# Shaping a minibinder against VapC, mutant by mutant

The surface this binder covered was a patchwork of loops and neighbouring helices, with hydrophobic side chains, exposed backbone and several acidic residues. It belongs to the tRNA(fMet)-specific endonuclease VapC from Mucilaginibacter, and the sequence used here may be one domain of that protein.

Target sequence: MTLVDSNIIIYSYSTQYEYLRSLILNDMIFISEISEVEVLGYHQITSDEESYFRKIFDLVTIIIPSREVFEAAIEIRRKHRLTLGDSIIAATAVMHGLSLYTRNLKDFEKIADLNCINPIK

Starting binder, 94 residues: GEEEEEEFSAAYVERIAKAIKRGYRKFLRALKKQKNLTEEDIEEKISLFRFHVSMILKSSGVEKNPALSKKFNKMKEELTAELKEKAEAVAEAQ

Every structure and binding outcome described here was predicted by computer, and none was measured.

The binder met VapC mainly through its first two helices. A script chose the mutations, and each mutant was built from and compared with the best design so far, called the reference. All mutations were in the binder, and target residues are always marked as the target's or VapC's.

## 1. Ser60→Asp

With Ser60→Asp, predicted affinity fell sharply. Ser60, in helix 2, had only grazed the target's Ile64 and Ser66, yet the mutant could not be placed reliably on VapC. A charged carboxylate may be hard to accommodate so near a hydrophobic side chain and the loop's backbone.

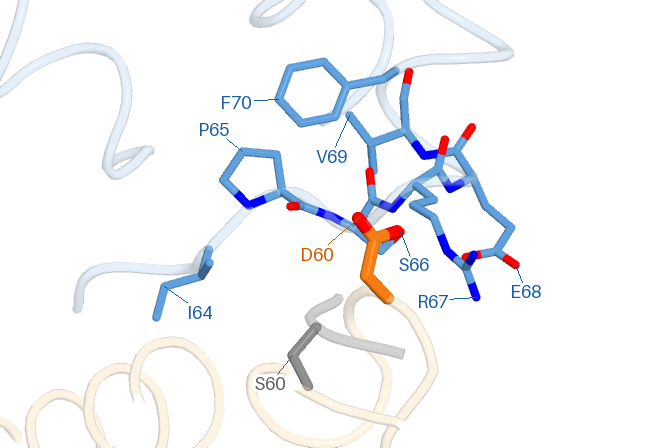
Ser60→Asp laid onto the reference pose near VapC's Ile64, Pro65 and Ser66, with the old side chain gray, the new one orange and target residues blue. Throughout, dashed lines are the polar contacts of just the one model drawn; the description keeps to bonds found in a majority of the models.

## 2. Arg25→Ile + Leu48→Phe + Phe51→Leu

The mutant Arg25→Ile + Leu48→Phe + Phe51→Leu ranked far worse, with no dependable binding pose. Arg25 in helix 1 had formed a salt bridge with VapC's Asp58, which isoleucine cannot do. In helix 2, Leu48 had rested against the target's Met1, Asp27 and Met28, and Phe51 against the target's Met1 and Phe30. The lost charge, the reshaped packing or both could have been responsible.

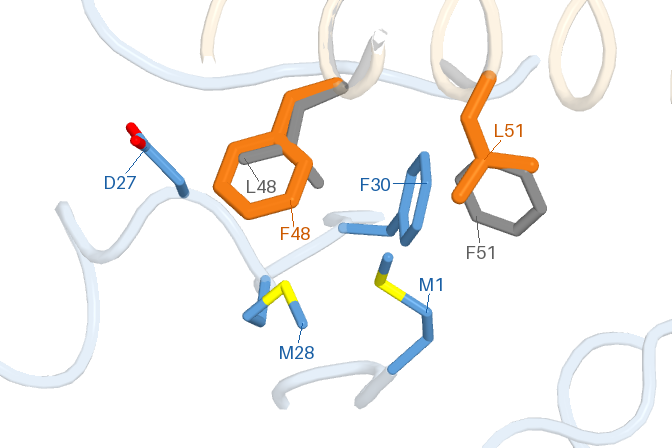
Leu48→Phe and Phe51→Leu laid onto the reference pose, with VapC's Met1, Asp27, Met28 and Phe30.

## 3. Arg15→Met

Arg15→Met came out far behind in the prediction. The arginine, in helix 1, had made a salt bridge with the target's Glu33, and without it the binder's placement became uncertain. Methionine is long and flexible but neutral, which suggests that the charged tip was what mattered.

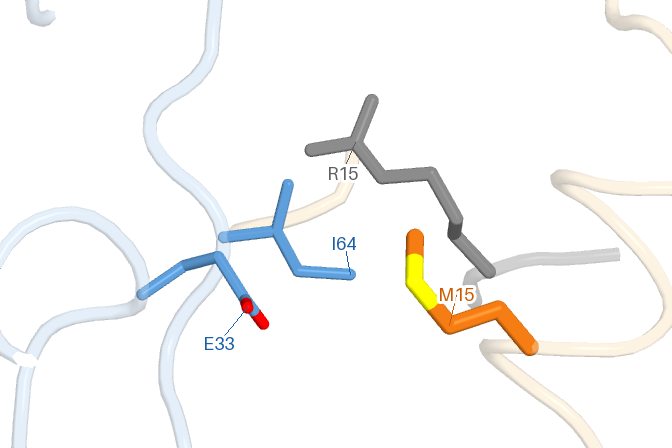
Arg15→Met beside VapC's Glu33 and Ile64.

## 4. Ile56→Asn

The modelled interface deteriorated badly with Ile56→Asn. Ile56 in helix 2 had sat against the target's Thr61, and the mutant had no convincing pose. Asparagine probably fitted poorly there: it lacks isoleucine's shape, and its amide is costly to bury without hydrogen-bond partners.

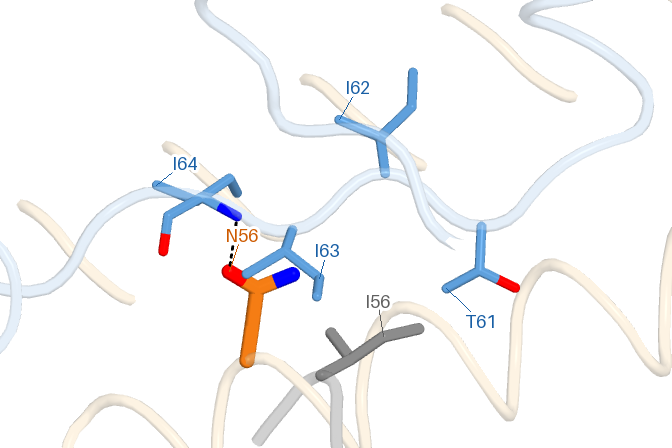
Ile56→Asn next to VapC's Thr61, Ile62, Ile63 and Ile64.

## 5. Phe51→Leu

On its own, Phe51→Leu ranked better and became the reference. Leucine kept the contact with the target's Met1 and gave up the one with its Phe30, while the binder's Ser59 gained a contact with VapC's Ile63. The smaller side chain may have let helix 2 settle more comfortably. Mutant 2's setback therefore seems to have come from its other mutations, or from the combination.

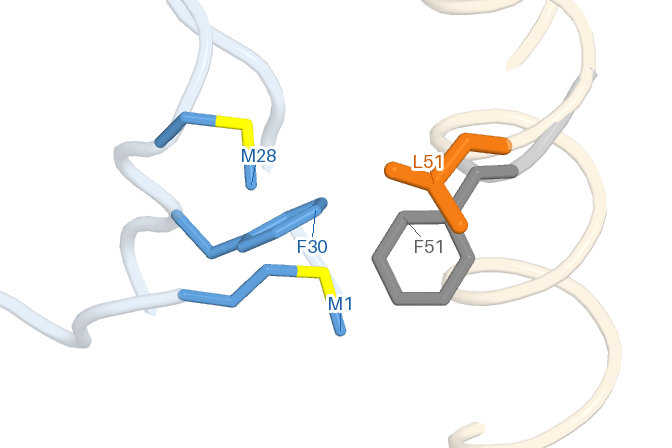
Phe51→Leu with VapC's Met1, Met28 and Phe30.

## 6. Glu7→Asn + Tyr12→Lys + Ala91→Lys

Predicted affinity rose with Glu7→Asn + Tyr12→Lys + Ala91→Lys, and all three were carried forward. In helix 1, Tyr12 had leaned on the target's Ile64, whereas Lys12 hydrogen-bonded to the backbone of VapC's Pro65. Loop position 7, previously without a steady partner, now brushed the target's Arg67. Position 91 in helix 3 stayed out of contact.

Elsewhere, the binder's Glu6 lost an unfavorable closeness to VapC's Glu68, and its Lys26 stopped packing against VapC's Val60. Each mutation made the binder more positive, which might suit this acidic surface, but none could be credited individually.

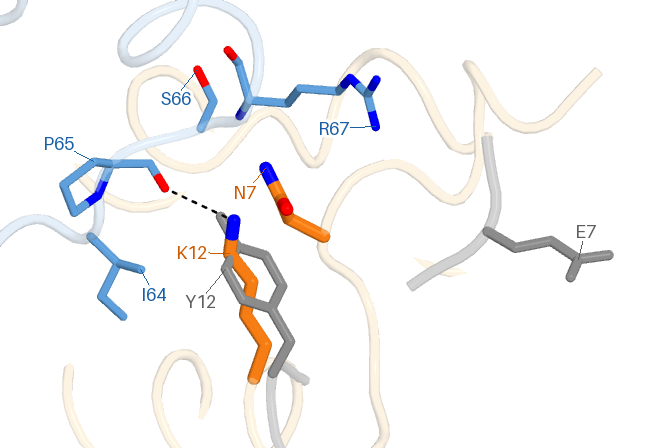
Tyr12→Lys and Glu7→Asn near VapC's Ile64, Pro65, Ser66 and Arg67.

## 7. Lys26→Asp + Met55→Phe + Ser60→Trp

Lys26→Asp + Met55→Phe + Ser60→Trp sent predicted affinity steeply down, leaving no trustworthy pose. Lys26 in helix 1 had lightly touched a patch including the target's Asp27, which could repel an aspartate. Met55 in helix 2 had nestled against VapC's Met1, Phe30 and His96, and Ser60 by now shared a backbone hydrogen bond with VapC's Ile64. Rigid aromatic rings may have crowded either spot.

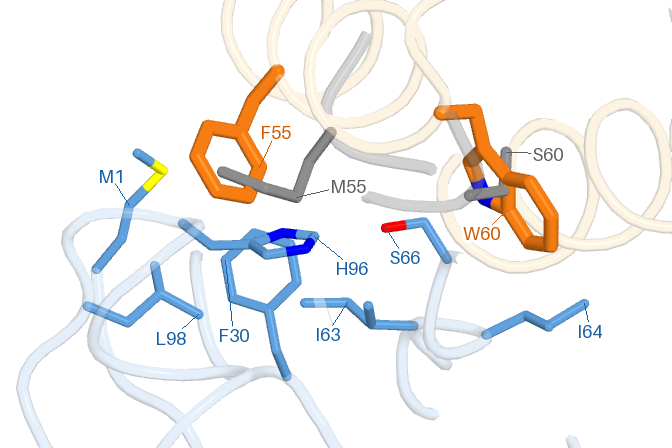
Met55→Phe and Ser60→Trp among VapC's Met1, Phe30, Ile64, Ser66 and His96.

## 8. Ser59→Ala

Ser59→Ala came out ahead in the prediction and was kept. This helix 2 position touched the target's Ile63 and His96 both before and after, and its backbone stayed hydrogen-bonded to that of VapC's Ser66. The contacts thus did not explain the gain. Alanine favors helices more than serine does and has no hydroxyl to bury, either of which might have helped.

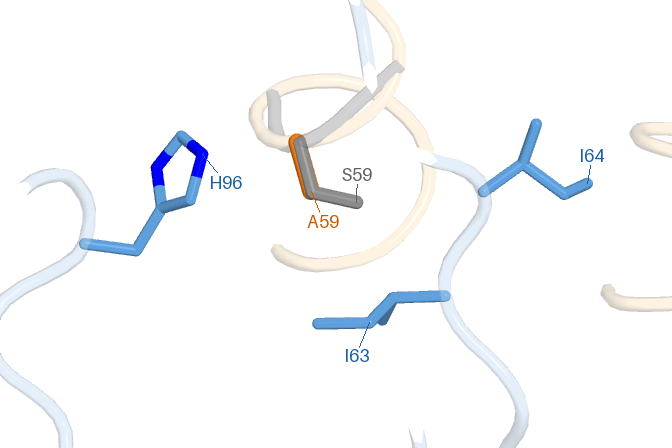
Ser59→Ala beside VapC's Ile63, Ile64 and His96.

## 9. Arg22→Gln + Arg25→His + Ala59→Leu

With Arg22→Gln + Arg25→His + Ala59→Leu, the design ranked far worse and could not be positioned with confidence. Arg22 in helix 1 had hydrogen-bonded to the backbone of the target's Phe57 and lain against its Asp58 and Ile62. The binder's Arg25 had formed a salt bridge with that same aspartate. Removing positive charge there may have hurt, and leucine may have been too large at position 59, where the backbones met.

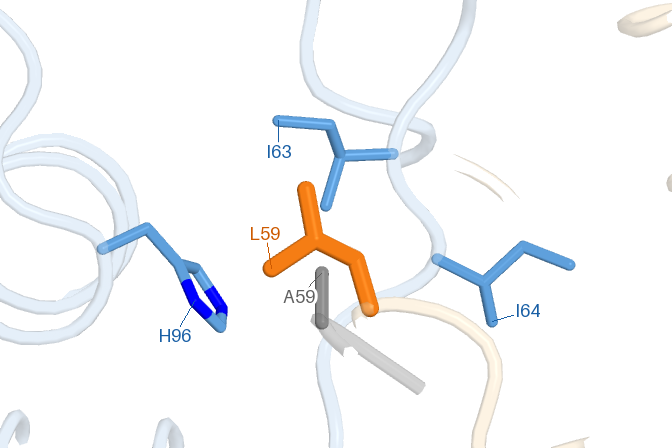
Ala59→Leu with VapC's Ile63, Ile64 and His96.

## 10. Ala10→Pro + Gln34→Asn + Ala89→Glu

The modelled interface improved with Ala10→Pro + Gln34→Asn + Ala89→Glu, making this mutant the reference. The positions lay in helix 1, a loop and helix 3 respectively, and none had a steady target contact before or after. The binder's Lys26 even lost a hydrogen bond to the backbone of VapC's Asn26. The contacts offered no explanation, though an effect on the binder's own fold is possible.

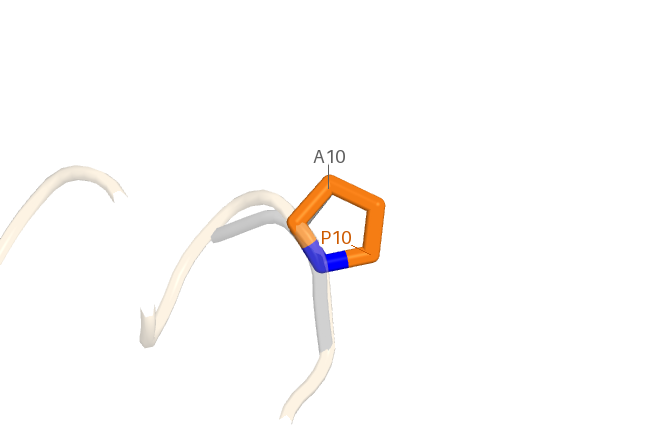
Ala10→Pro, with no target residue close enough to be drawn.

## 11. Glu6→Tyr + Arg15→His + Ser60→Leu

Predicted affinity dropped a long way with Glu6→Tyr + Arg15→His + Ser60→Leu, and no clear pose emerged. In the reference, the loop residue Glu6 lay against the target's Ser66 and Arg67 and hydrogen-bonded to the latter's backbone. Tyrosine may have disturbed that fit. Histidine, shorter than arginine and mostly neutral, was unlikely to preserve the salt bridge to VapC's Glu33, while leucine added bulk where Ser60 met VapC's Ile64.

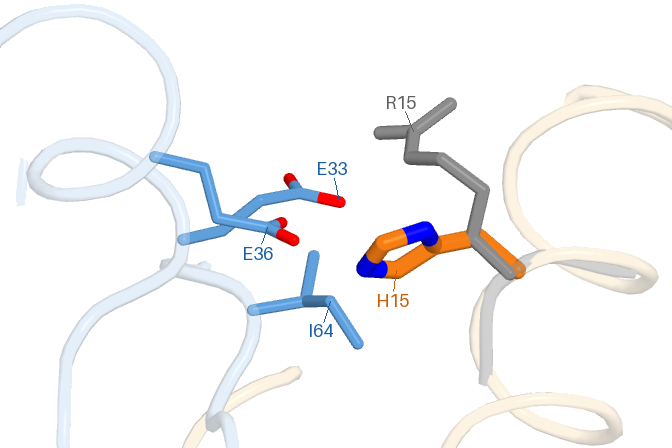
Arg15→His laid onto the reference pose, with VapC's Glu33, Glu36 and Ile64.

## 12. Glu6→Tyr + Ile56→Tyr + Ser60→Ala

Glu6→Tyr + Ile56→Tyr + Ser60→Ala finished far behind in the prediction, without a reliable pose. Large rings replaced Glu6, beside the target's Ser66 and Arg67, and Ile56, against the target's Thr61. Alanine was the gentlest change and could in principle retain Ser60's backbone bond to VapC's Ile64, but its effect could not be separated from theirs.

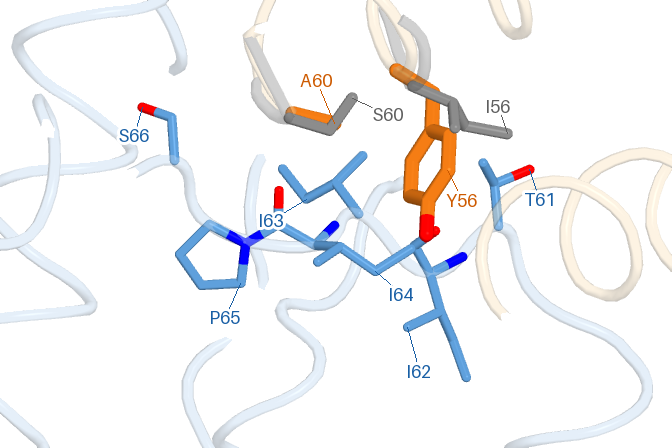
Ile56→Tyr and Ser60→Ala laid onto the reference pose along VapC's Thr61 to Ser66.

## 13. Arg22→Gln + Leu48→Ile + Leu51→Ala

Under Arg22→Gln + Leu48→Ile + Leu51→Ala, the modelled interface deteriorated severely and the pose became doubtful. Glutamine may not have reached Arg22's partners, the target's Phe57 and Asp58. Isoleucine changed the branching where Leu48 met VapC's Asp27, and alanine removed most of the side chain that covered VapC's Met1 and Met28. Shrinking position 51 had helped earlier, but this step may have left a gap.

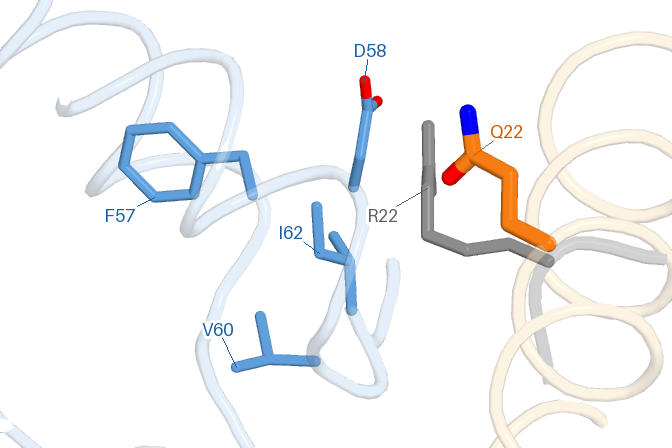
Arg22→Gln laid onto the reference pose near VapC's Phe57, Asp58, Val60 and Ile62.

## 14. Arg22→Lys

Arg22→Lys left predicted affinity about level, so the reference kept its arginine. Lysine reproduced both the hydrogen bond to the backbone of the target's Phe57 and the contact with its Asp58. Meanwhile, the binder's Lys26 gained a salt bridge with VapC's Asp27, and its Arg29 lost contact with VapC's Leu59. Either long, positive hydrogen-bond donor appeared to serve at position 22.

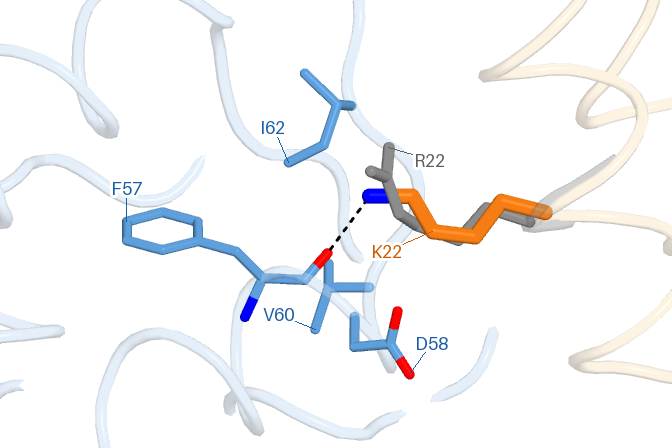
Arg22→Lys with VapC's Phe57, Asp58, Val60 and Ile62.

## 15. Lys45→Tyr

Lys45→Tyr ranked far worse. Lys45 in helix 2 had formed a salt bridge with the target's Asp27. The mutant adopted a different pose, with the tyrosine against VapC's Lys55 and Leu59. That shift suggests the charge pair had helped set the binder's orientation.

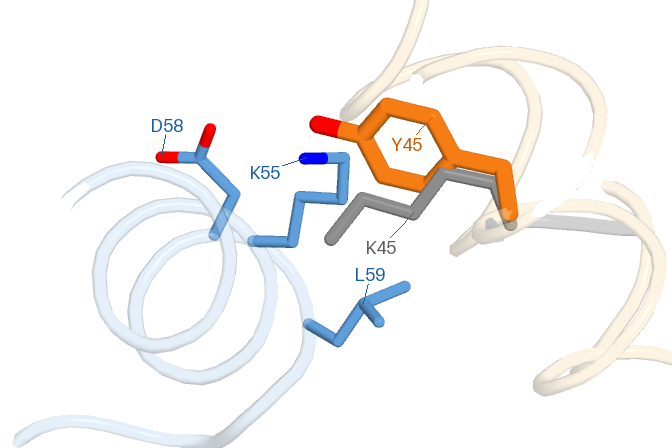
Lys45→Tyr, with the reference binder laid onto the new pose, near VapC's Lys55, Asp58 and Leu59.

## 16. Ile56→Tyr

Tested alone, Ile56→Tyr caused a large fall in predicted affinity. Isoleucine had fitted against the target's Thr61, whereas tyrosine gave no credible pose, so this mutation could have been enough to sink mutant 12. Since asparagine also fared badly, the site seems to need a compact hydrophobic side chain.

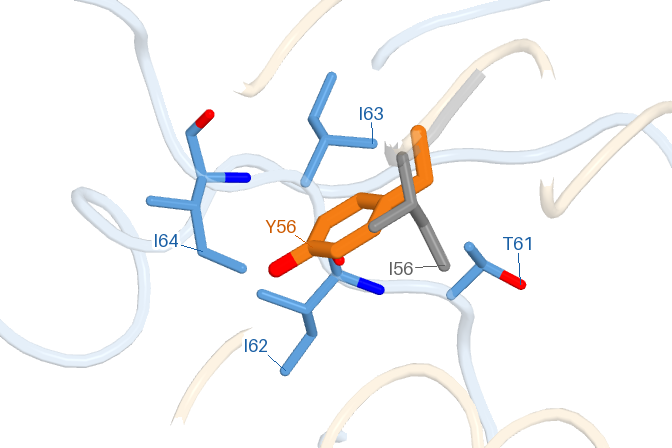
Ile56→Tyr laid onto the reference pose beside VapC's Thr61 to Ile64.

## 17. Arg15→Glu + Lys26→Arg + Lys64→Leu

The prediction put Arg15→Glu + Lys26→Arg + Lys64→Leu far behind, with its placement unresolved. Glutamate set a like charge where Arg15 had paired with the target's Glu33, and leucine could not maintain the salt bridge from the loop residue Lys64 to VapC's Glu68. These were likelier causes than Lys26→Arg, which preserved the charge at a position that only skimmed the target.

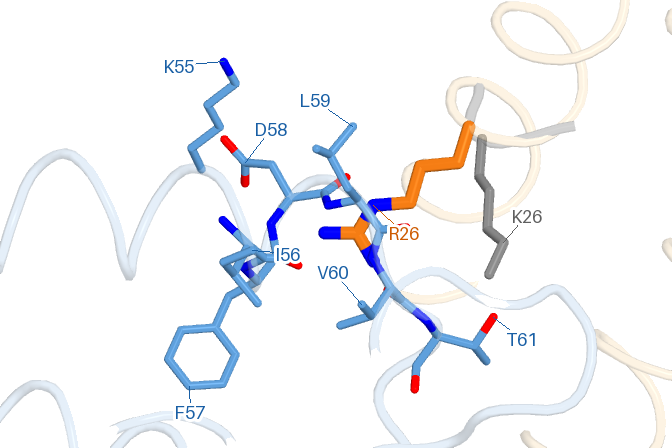
Lys26→Arg laid onto the reference pose near VapC's Lys55 to Thr61.

## 18. Arg29→Tyr + Lys45→Asn + Lys64→His

Arg29→Tyr + Lys45→Asn + Lys64→His ranked much worse and yielded no dependable pose. Arg29 in helix 1 had rested on the target's Leu59, while the lysines had paired with VapC's Asp27 and Glu68. Losing those salt bridges was a plausible cause, although the tyrosine may have contributed.

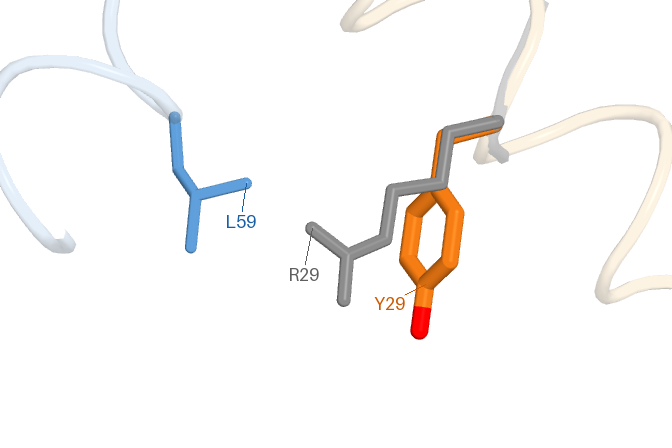
Arg29→Tyr laid onto the reference pose beside VapC's Leu59.

## The final design

Mutant 10 was the best overall, ranking far better than the start and with a confidently predicted interface. It carried Glu7→Asn + Ala10→Pro + Tyr12→Lys + Gln34→Asn + Phe51→Leu + Ser59→Ala + Ala89→Glu + Ala91→Lys. In this model Lys12 lay against the target's Ile64, so its earlier hydrogen bond was not a lasting feature.

Final sequence: GEEEEENFSPAKVERIAKAIKRGYRKFLRALKKNKNLTEEDIEEKISLFRLHVSMILKASGVEKNPALSKKFNKMKEELTAELKEKAEEVKEAQ

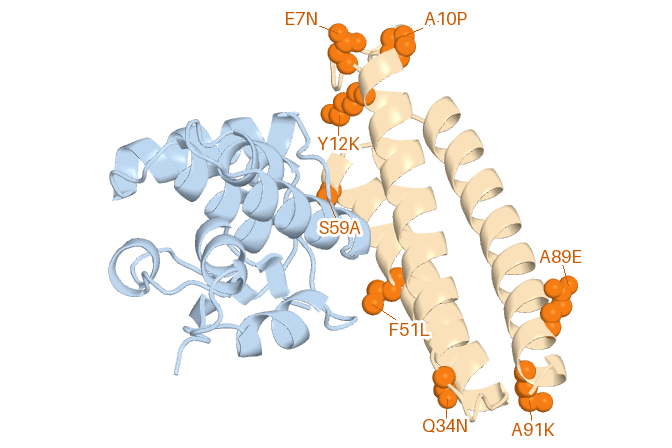
The whole final complex, with VapC pale blue, the binder pale orange and side chains that differ from the start as orange spheres.

## What this target wants from a binder

The predictions favored long, positive side chains facing VapC's acidic residues: Arg15 at the target's Glu33, Lys45 at the target's Asp27, and arginine or lysine at position 22 by the target's Phe57 and Asp58. Lys64 opposite VapC's Glu68 fitted the pattern, though it was never changed alone.

Along helix 2, they favored moderately sized hydrophobic residues: Leu51 on the target's Met1 and Met28, and Ile56 on the target's Thr61. Met55 covered VapC's Met1, Phe30 and His96 but was only mutated in combination. His52, never mutated, hydrogen-bonded to the target's Thr61 and the backbone of its Asp27. Where the binder's backbone bonded to that of VapC's Ser66 and Ile64, the best design had small residues, Ala59 and Ser60.

The clearest things to avoid, by these predictions, were removing the positive charge at position 15 or 45, placing a polar or bulky residue at 56, and putting aspartate at 60. Large side chains at 59 and 60 also looked unfavorable, although that evidence came only from combined mutations.